Interviewer: The target is the divalent-cation tolerance protein CutA from a candidate division SR1 bacterium, and the binder is a nanobody, numbered sequentially along its chain.

The target sequence is MKILLTTYPNEAVKLRQLLTTLLKKKLIACANVMNYGKSYFLREGKIAKEEEKIILMKFPAAKEQELMSLIKELHPYDIPELIVLKPESIDNDYLKRGKEVTSE

The starting nanobody is EVKLVESGGGLVQPGGSLRLSCAASGSIADMKYMGWYRQTPGKQRDLVADIFASDIILYGDSVKGRFTISRDNTKNTVYLQMNSLKPEDTAVYYCYGKFLNRPEYWGQGTQVTVSS

Predicted structure:
Amino acid sequence: MKILLTTYPNEAVKLRQLLTTLLKKKLIACANVMNYGKSYFLREGKIAKEEEKIILMKFPAAKEQELMSLIKELHPYDIPELIVLKPESIDNDYLKRGKEVTSE
Amino acid sequence: EVKLVESGGGLVQPGGSLRLSCAASGSIADMKYMGWYRQTPGKQRDLVADIFASDIILYGDSVKGRFTISRDNTKNTVYLQMNSLKPEDTAVYYCYGKFLNRPEYWGQGTQVTVSS
Repeated sequence: MKILLTTYPNEAVKLRQLLTTLLKKKLIACANVMNYGKSYFLREGKIAKEEEKIILMKFPAAKEQELMSLIKELHPYDIPELIVLKPESIDNDYLKRGKEVTSE
Repeated sequence: EVKLVESGGGLVQPGGSLRLSCAASGSIADMKYMGWYRQTPGKQRDLVADIFASDIILYGDSVKGRFTISRDNTKNTVYLQMNSLKPEDTAVYYCYGKFLNRPEYWGQGTQVTVSS
């Protein structure tokens, strides 16, 4: 199991459709949607701020390539933030749950 | 800049059909996605359908099974076939499109009225 960190604009209906698609395709076990912080970054040498949602998705490592391809297509940004995290450890009961919901 | 022009709206009886068109002023071959929202006065806009570059399609729950989105890249046009229309489908329908390295563009809207 790995975790995908991404951000998403404040478009609740479109986000729900994206997440529903990923869940139905069994590409992710779950998603946590965090309402909400500001993103701070440099744009043309100046501090910029954006309001957006932060998304954590748990997914089977074997499905990483398919998941990344689909998210890149369905995500509204030209270059979405897509950061894959590998947990050092996962509780065994939670890991079994994640495998069950993403099994074909 | 891409200009989007909707057409095909009008008055139709419940149970009837309409086909909306969204004509783009340039090529849609490089679209990230195009789609339709609808707006009833006093309510939040409602997602109708999105079509993506690979022809993956997402529908709003209230229209799934009744509406079909499609595209014709040779005519730079996206279509919305609306079947089994209900009074609650009455709204202004807006076409939009997102293209690589460009902002999202929106049409000016076309009125659809479903009334006996």

How does it sit?

Designer: Every structure and outcome here is computed, and none is confirmed by experiment. The nanobody covers a helical patch and a neighbouring loop. In CDR2, Phe52 and Ile56 rest on the target's Leu74, Ser54 hydrogen bonds to its Glu73, and Leu58 lies against its Gln17. The binder's Asp50, Asp61 and Lys98 form salt bridges with the target's Lys14, Arg16 and Asp78 respectively. This design is our first template, the best so far, against which a candidate is compared.

Interviewer: With serine in place of Ile56, does the nanobody gain or lose affinity?

Designer: It is predicted to lose affinity. Ile56 packs against the target's Leu74, and with serine the model finds no reliable way to dock. A small polar side chain probably cannot cover that hydrophobic spot.

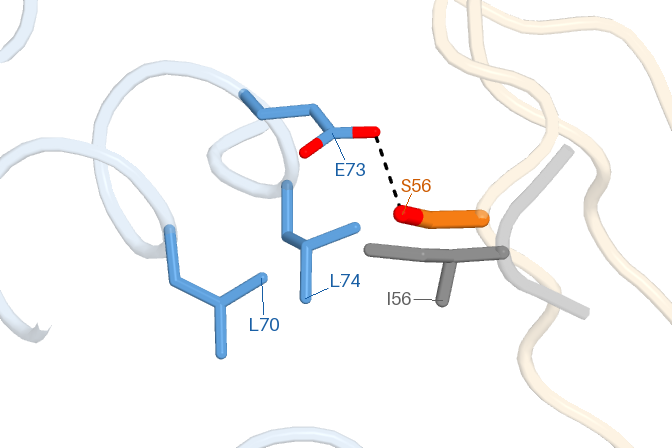
Serine in place of Ile56 near the target's Leu70, Glu73 and Leu74, with the old side chain gray, the new one orange and target residues blue. The close-ups each come from a single predicted structure, whose polar contacts are dashed; only those that persist from model to model count as bonds in the text.

Interviewer: Take phenylalanine in place of Leu58 and leucine in place of Arg102. What is predicted for binding?

Designer: Improvement. Leu58 meets only the target's Gln17, whereas Phe58 also reaches Lys14, Leu18 and Leu74. Position 102 in CDR3 just grazes the target's Asp78 either way. Elsewhere, the binder's Tyr96 gains a hydrogen bond to Lys14, and its Lys64 no longer sits near the target's like-charged Lys24. The broad ring is a plausible cause, though the mutations come together. Both enter the template.

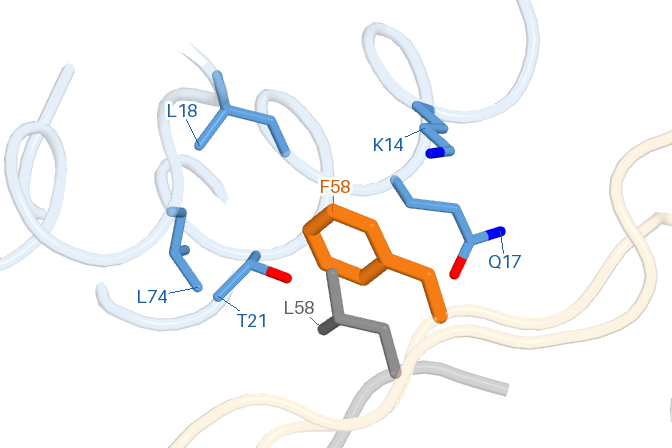
Phenylalanine in place of Leu58, with the target's Lys14, Gln17, Leu18 and Leu74.

Interviewer: True or false: tryptophan in place of Lys32 costs some binding.

Designer: True, the prediction is weaker binding. Lys32, in CDR1, hydrogen bonds to the target's backbone at Lys72, Glu73 and His75 and leans on Pro76. Tryptophan keeps only the Glu73 bond and settles against Asp78, while the binder's Tyr33 and Tyr96 also lose contacts. Lysine's flexible, charged tip seems better suited to backbone carbonyls where a helix ends.

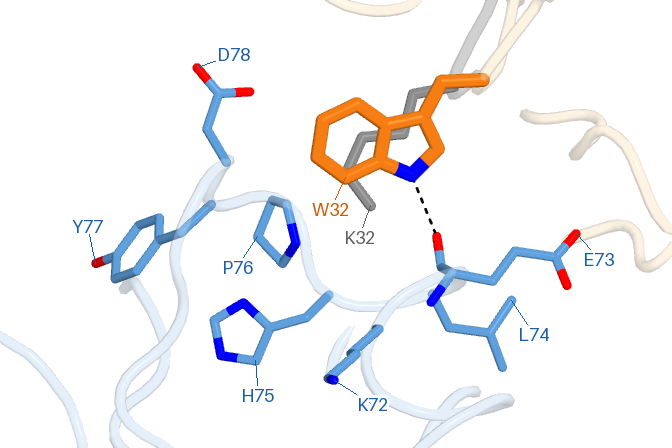
Tryptophan in place of Lys32, beside the target's stretch from Lys72 to Asp78.

Interviewer: With tyrosine in place of Phe58 and asparagine in place of Tyr59, is it a worse binder than the template?

Designer: Yes, far worse in the prediction. In the template, Phe58 is well surrounded, while Tyr59 only brushes the target's Val13 and Gln17. The candidate has no dependable pose, so I cannot trace new contacts or divide the blame.

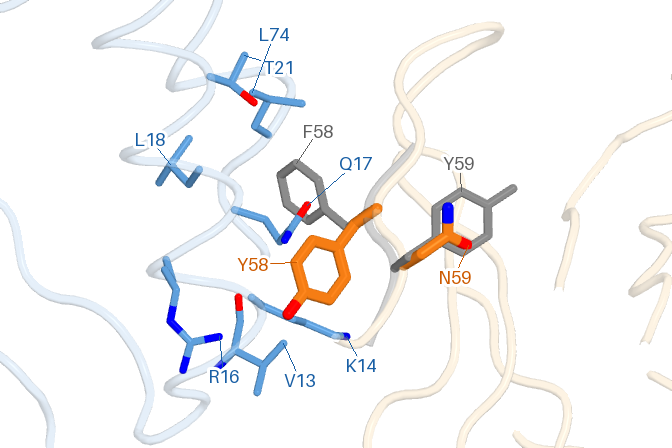
Tyrosine in place of Phe58 and asparagine in place of Tyr59, laid onto the template's pose near the target's Val13, Lys14, Gln17 and Leu18.

Interviewer: Is affinity gained or lost with methionine in place of Phe52?

Designer: The model expects a loss. Phe52 presses on the target's Leu74, but methionine makes only glancing contact with Glu73 and Leu74. Being hydrophobic is apparently not enough, and the flat ring may matter.

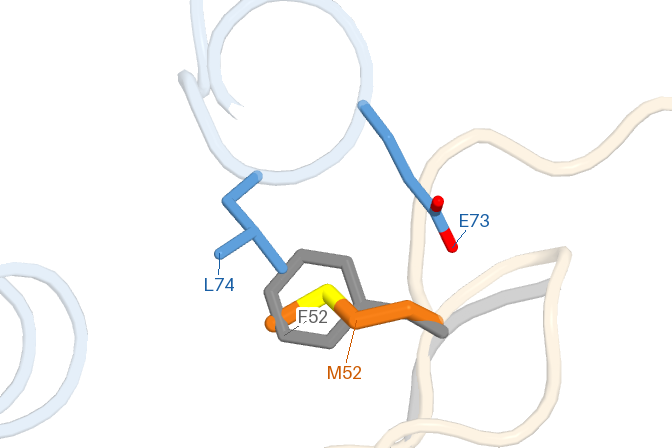
Methionine in place of Phe52, facing the target's Glu73 and Leu74.

Interviewer: What verdict describes predicted binding with serine in place of Lys32 and leucine in place of Ile56?

Designer: Decline, and a steep one. No trustworthy pose emerges. Serine is probably too short for lysine's bonds to the target backbone, and leucine branches differently from isoleucine over the target's Leu74. Either could be responsible.

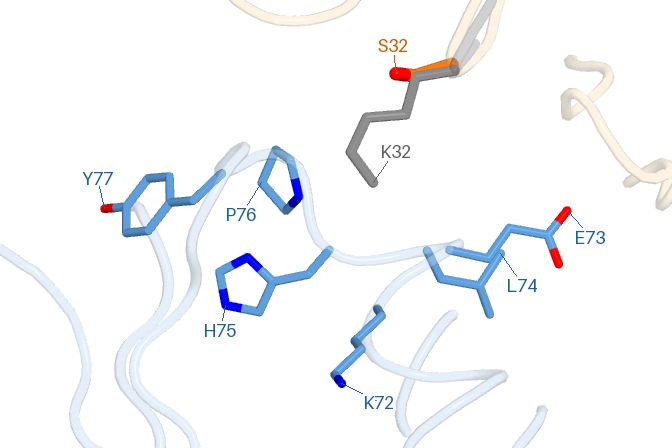
Serine in place of Lys32, near the target's Lys72, Glu73, His75 and Pro76.

Interviewer: Serine in place of Ala29 with lysine in place of Phe99 costs binding. True or false?

Designer: False, it is predicted to gain. Position 29 in CDR1 has no lasting contact before or after, and position 99 in CDR3 only skims the target's Asp78. The binder's Tyr96 even loses its hydrogen bond to the target's Lys14. The contacts do not explain this gain, but both mutations join the template.

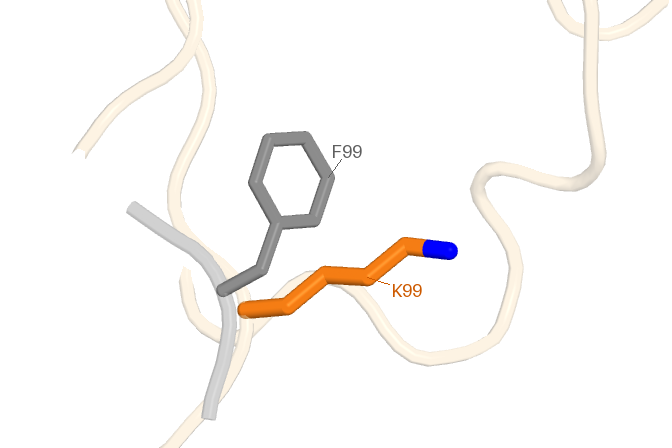
Lysine in place of Phe99, with no target residue close enough to draw.

Interviewer: Does leucine in place of Ser54, with valine in place of Ile56, make a worse binder?

Designer: Yes, predicted binding is much worse, and the docking becomes uncertain. Ser54 hydrogen bonds to the target's Glu73 through both backbone and side chain. Leucine lacks the hydroxyl, and valine offers the target's Leu74 less surface than isoleucine. Their effects cannot be separated.

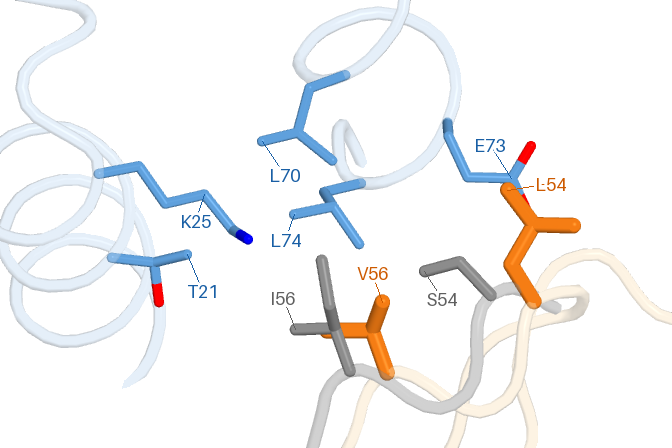
Leucine in place of Ser54 and valine in place of Ile56, near the target's Thr21, Leu70, Glu73 and Leu74.

Interviewer: Now arginine in place of Ala53 and glutamine in place of Leu102. Does affinity rise or fall?

Designer: Predicted affinity falls sharply. Ala53 makes a backbone hydrogen bond to the target's Glu73. Arginine merely lies against that glutamate, with no salt bridge despite the opposite charge. The binder's Tyr37 also loses a hydrogen bond to the target's Lys14. Position 102 has no consistent contact either way, so I suspect the bulk at 53, though it is not isolated.

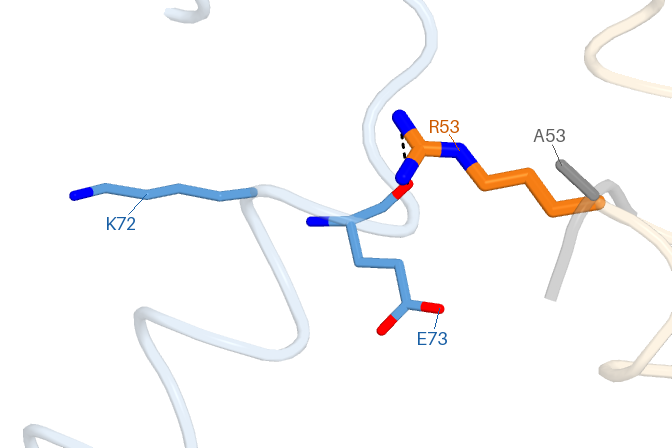
Arginine in place of Ala53 near the target's Lys72 and Glu73, with the template laid onto the new pose.

Interviewer: Give me a verdict on the computed effect of tyrosine in place of Lys32 and leucine in place of Phe58.

Designer: Decline. It is large, and leaves no convincing pose. The candidate gives up both the amine that bonds to the target's backbone and the ring that covers its Gln17, Leu18 and Leu74. The starting design docks with Leu58, so that residue alone seems an incomplete explanation.

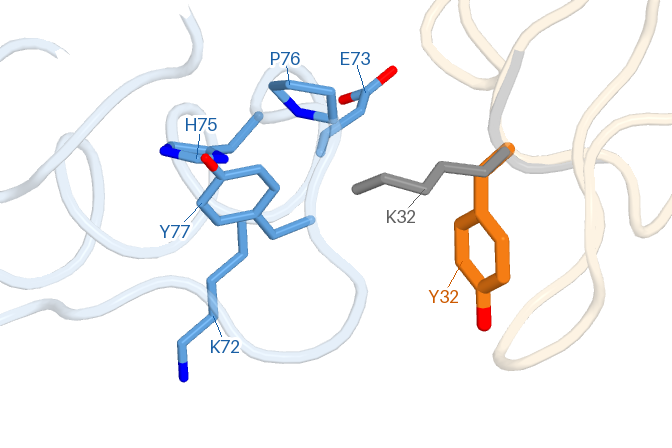
Tyrosine in place of Lys32, laid onto the template's pose near the target's Lys72, Glu73, His75 and Pro76.

Interviewer: True or false: binding suffers with lysine in place of Ser54 and arginine in place of Lys98.

Designer: True, and heavily, according to the model, which cannot place this candidate with confidence. In the template, Ser54 holds the target's Glu73 and Lys98 pairs with its Asp78. Both replacements are positive and could suit those acids, so size or geometry may be the trouble, at either position.

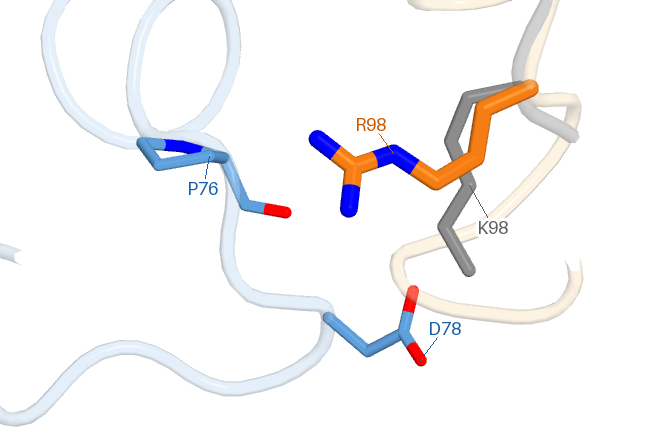
Arginine in place of Lys98, laid onto the template's pose by the target's Pro76 and Asp78.

Interviewer: Is the nanobody worse off than the template with serine in place of Phe52 and asparagine in place of Tyr59?

Designer: Yes, it is expected to bind less well. Ser52 adds a hydrogen bond to the target's Glu73 but leaves Leu74, while Asn59 preserves the backbone bond to the target's Gln17. The binder's Lys32 shifts its contacts, and Tyr37 loses its hydrogen bond. As with methionine, losing the ring's cover over Leu74 is a likely cost.

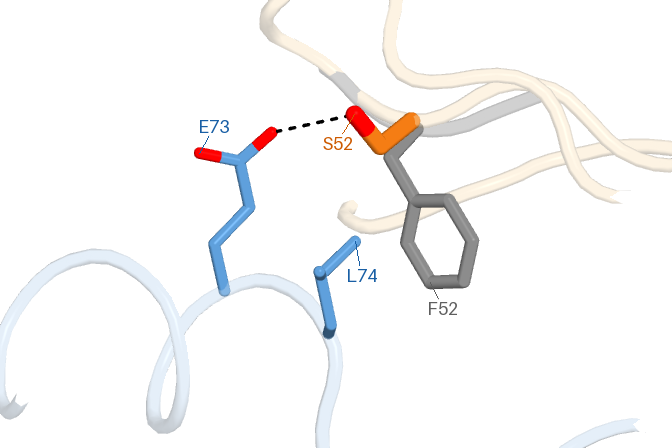
Serine in place of Phe52, next to the target's Glu73 and Leu74.

Interviewer: Does lysine in place of Tyr33 gain or lose affinity?

Designer: It gains predicted affinity and becomes the template. Tyr33 hardly meets the target's Pro76, and Lys33 sits near the target's Lys14, where like charges should repel. Meanwhile, the binder's Lys32 trades its Pro76 contact and backbone bonds to Lys72 and Glu73 for packing on Glu73 and a backbone bond to Tyr77. The binder's Asp61 also comes against the target's Val13. That reseating may help, but the contacts offer no clear explanation.

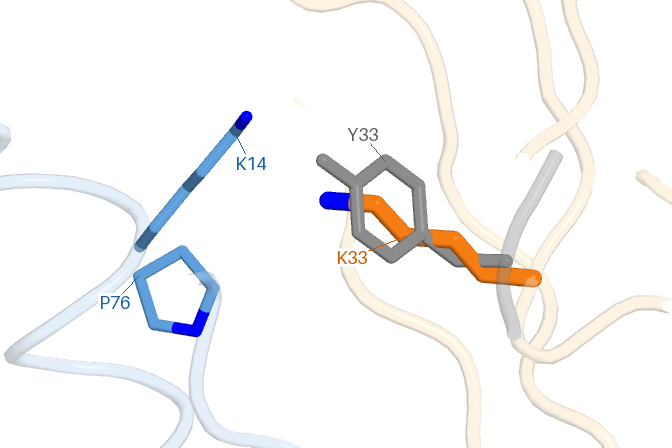
Lysine in place of Tyr33, with the target's Lys14 and Pro76.

Interviewer: What is predicted for tyrosine in place of Phe58 on its own?

Designer: Decline, by a wide margin. Tyrosine keeps the target's Gln17 and Leu18 and hydrogen bonds to the Leu18 backbone, but loses Lys14 and Leu74. The salt bridge from the binder's Asp50 to Lys14 also disappears. Accommodating the hydroxyl seems to displace the ring, which may also bear on the earlier candidate with Tyr58.

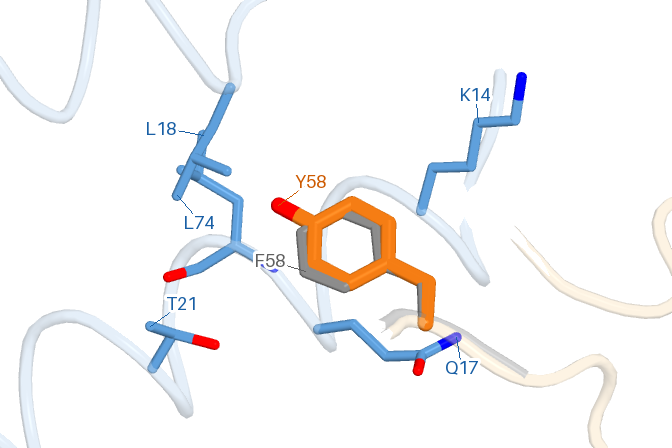
Tyrosine in place of Phe58, among the target's Lys14, Gln17, Leu18 and Leu74.

Interviewer: True or false: methionine in place of Phe58 with tyrosine in place of Leu100 sacrifices binding.

Designer: True, the computed loss is large. Met58 retains the target's Gln17, Leu18 and Leu74 but misses Lys14, and the binder's Asp50 again loses its salt bridge. Leu100 sits against the target's Asp78, whereas tyrosine only grazes it, along with Lys72 and Glu73. Both sites lose packing, so both may contribute.

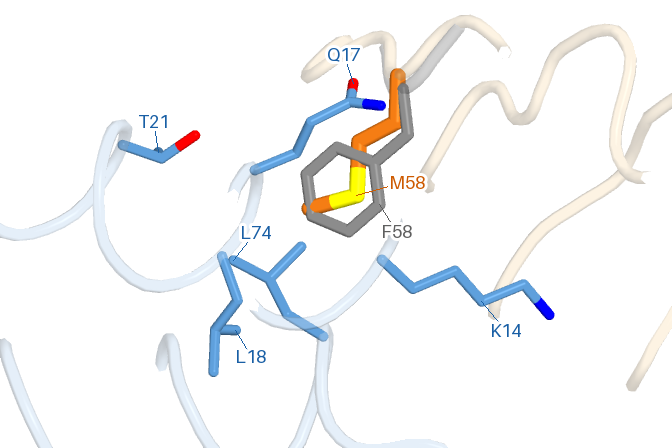
Methionine in place of Phe58, with the target's Lys14, Gln17, Leu18 and Leu74.

Interviewer: Does isoleucine in place of Phe52 bind worse than the template?

Designer: Yes, far worse by prediction. Phe52 spans the target's Glu73 and Leu74, and with isoleucine no credible pose remains. Like methionine and serine, it presumably cannot reproduce the ring's broad face.

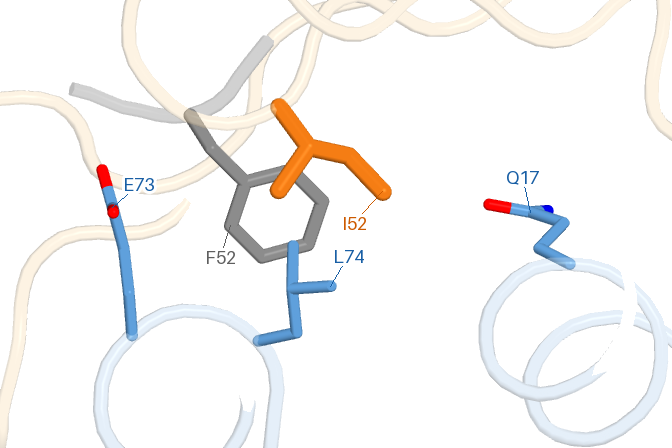
Isoleucine in place of Phe52, near the target's Gln17, Glu73 and Leu74.

Interviewer: Which design comes out best overall?

Designer: The template carrying Ser29, Lys33, Phe58, Lys99 and Leu102. It is predicted to bind far better than the start, with a confidently modelled interface.

Its sequence is EVKLVESGGGLVQPGGSLRLSCAASGSISDMKKMGWYRQTPGKQRDLVADIFASDIIFYGDSVKGRFTISRDNTKNTVYLQMNSLKPEDTAVYYCYGKKLNLPEYWGQGTQVTVSS

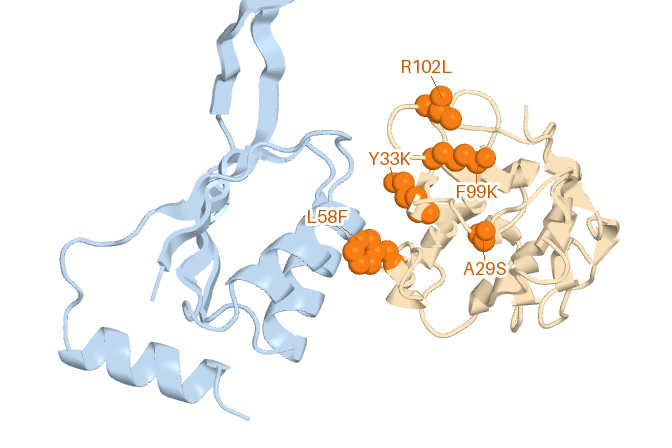
The whole final complex, with the target pale blue, the nanobody pale orange and the side chains that differ from the start as orange spheres.

Interviewer: What does this target want from a binder?

Designer: The predictions favor a hydrophobic core in CDR2: phenylalanine at 52 and 58 and isoleucine at 56, all meeting the target's Leu74, with Phe58 bridging to the helix bearing Lys14, Gln17 and Leu18. Around that core, they favor Lys32 for the target's loop backbone and, on evidence from paired mutations only, small Ala53 and Ser54 beside its Glu73. The best design also keeps Asp50, Asp61 and Lys98 paired with the target's Lys14, Arg16 and Asp78.

They disfavor losing either ring, adding a hydroxyl at 58, putting a small polar residue at 56 or a bulky aromatic at 32, and probably crowding 53 or 54. An extra hydrogen bond does not appear to repay lost packing. Peripheral positions such as 29, 33, 99 and 102 leave more room for change, though their contacts say little about which residue will help.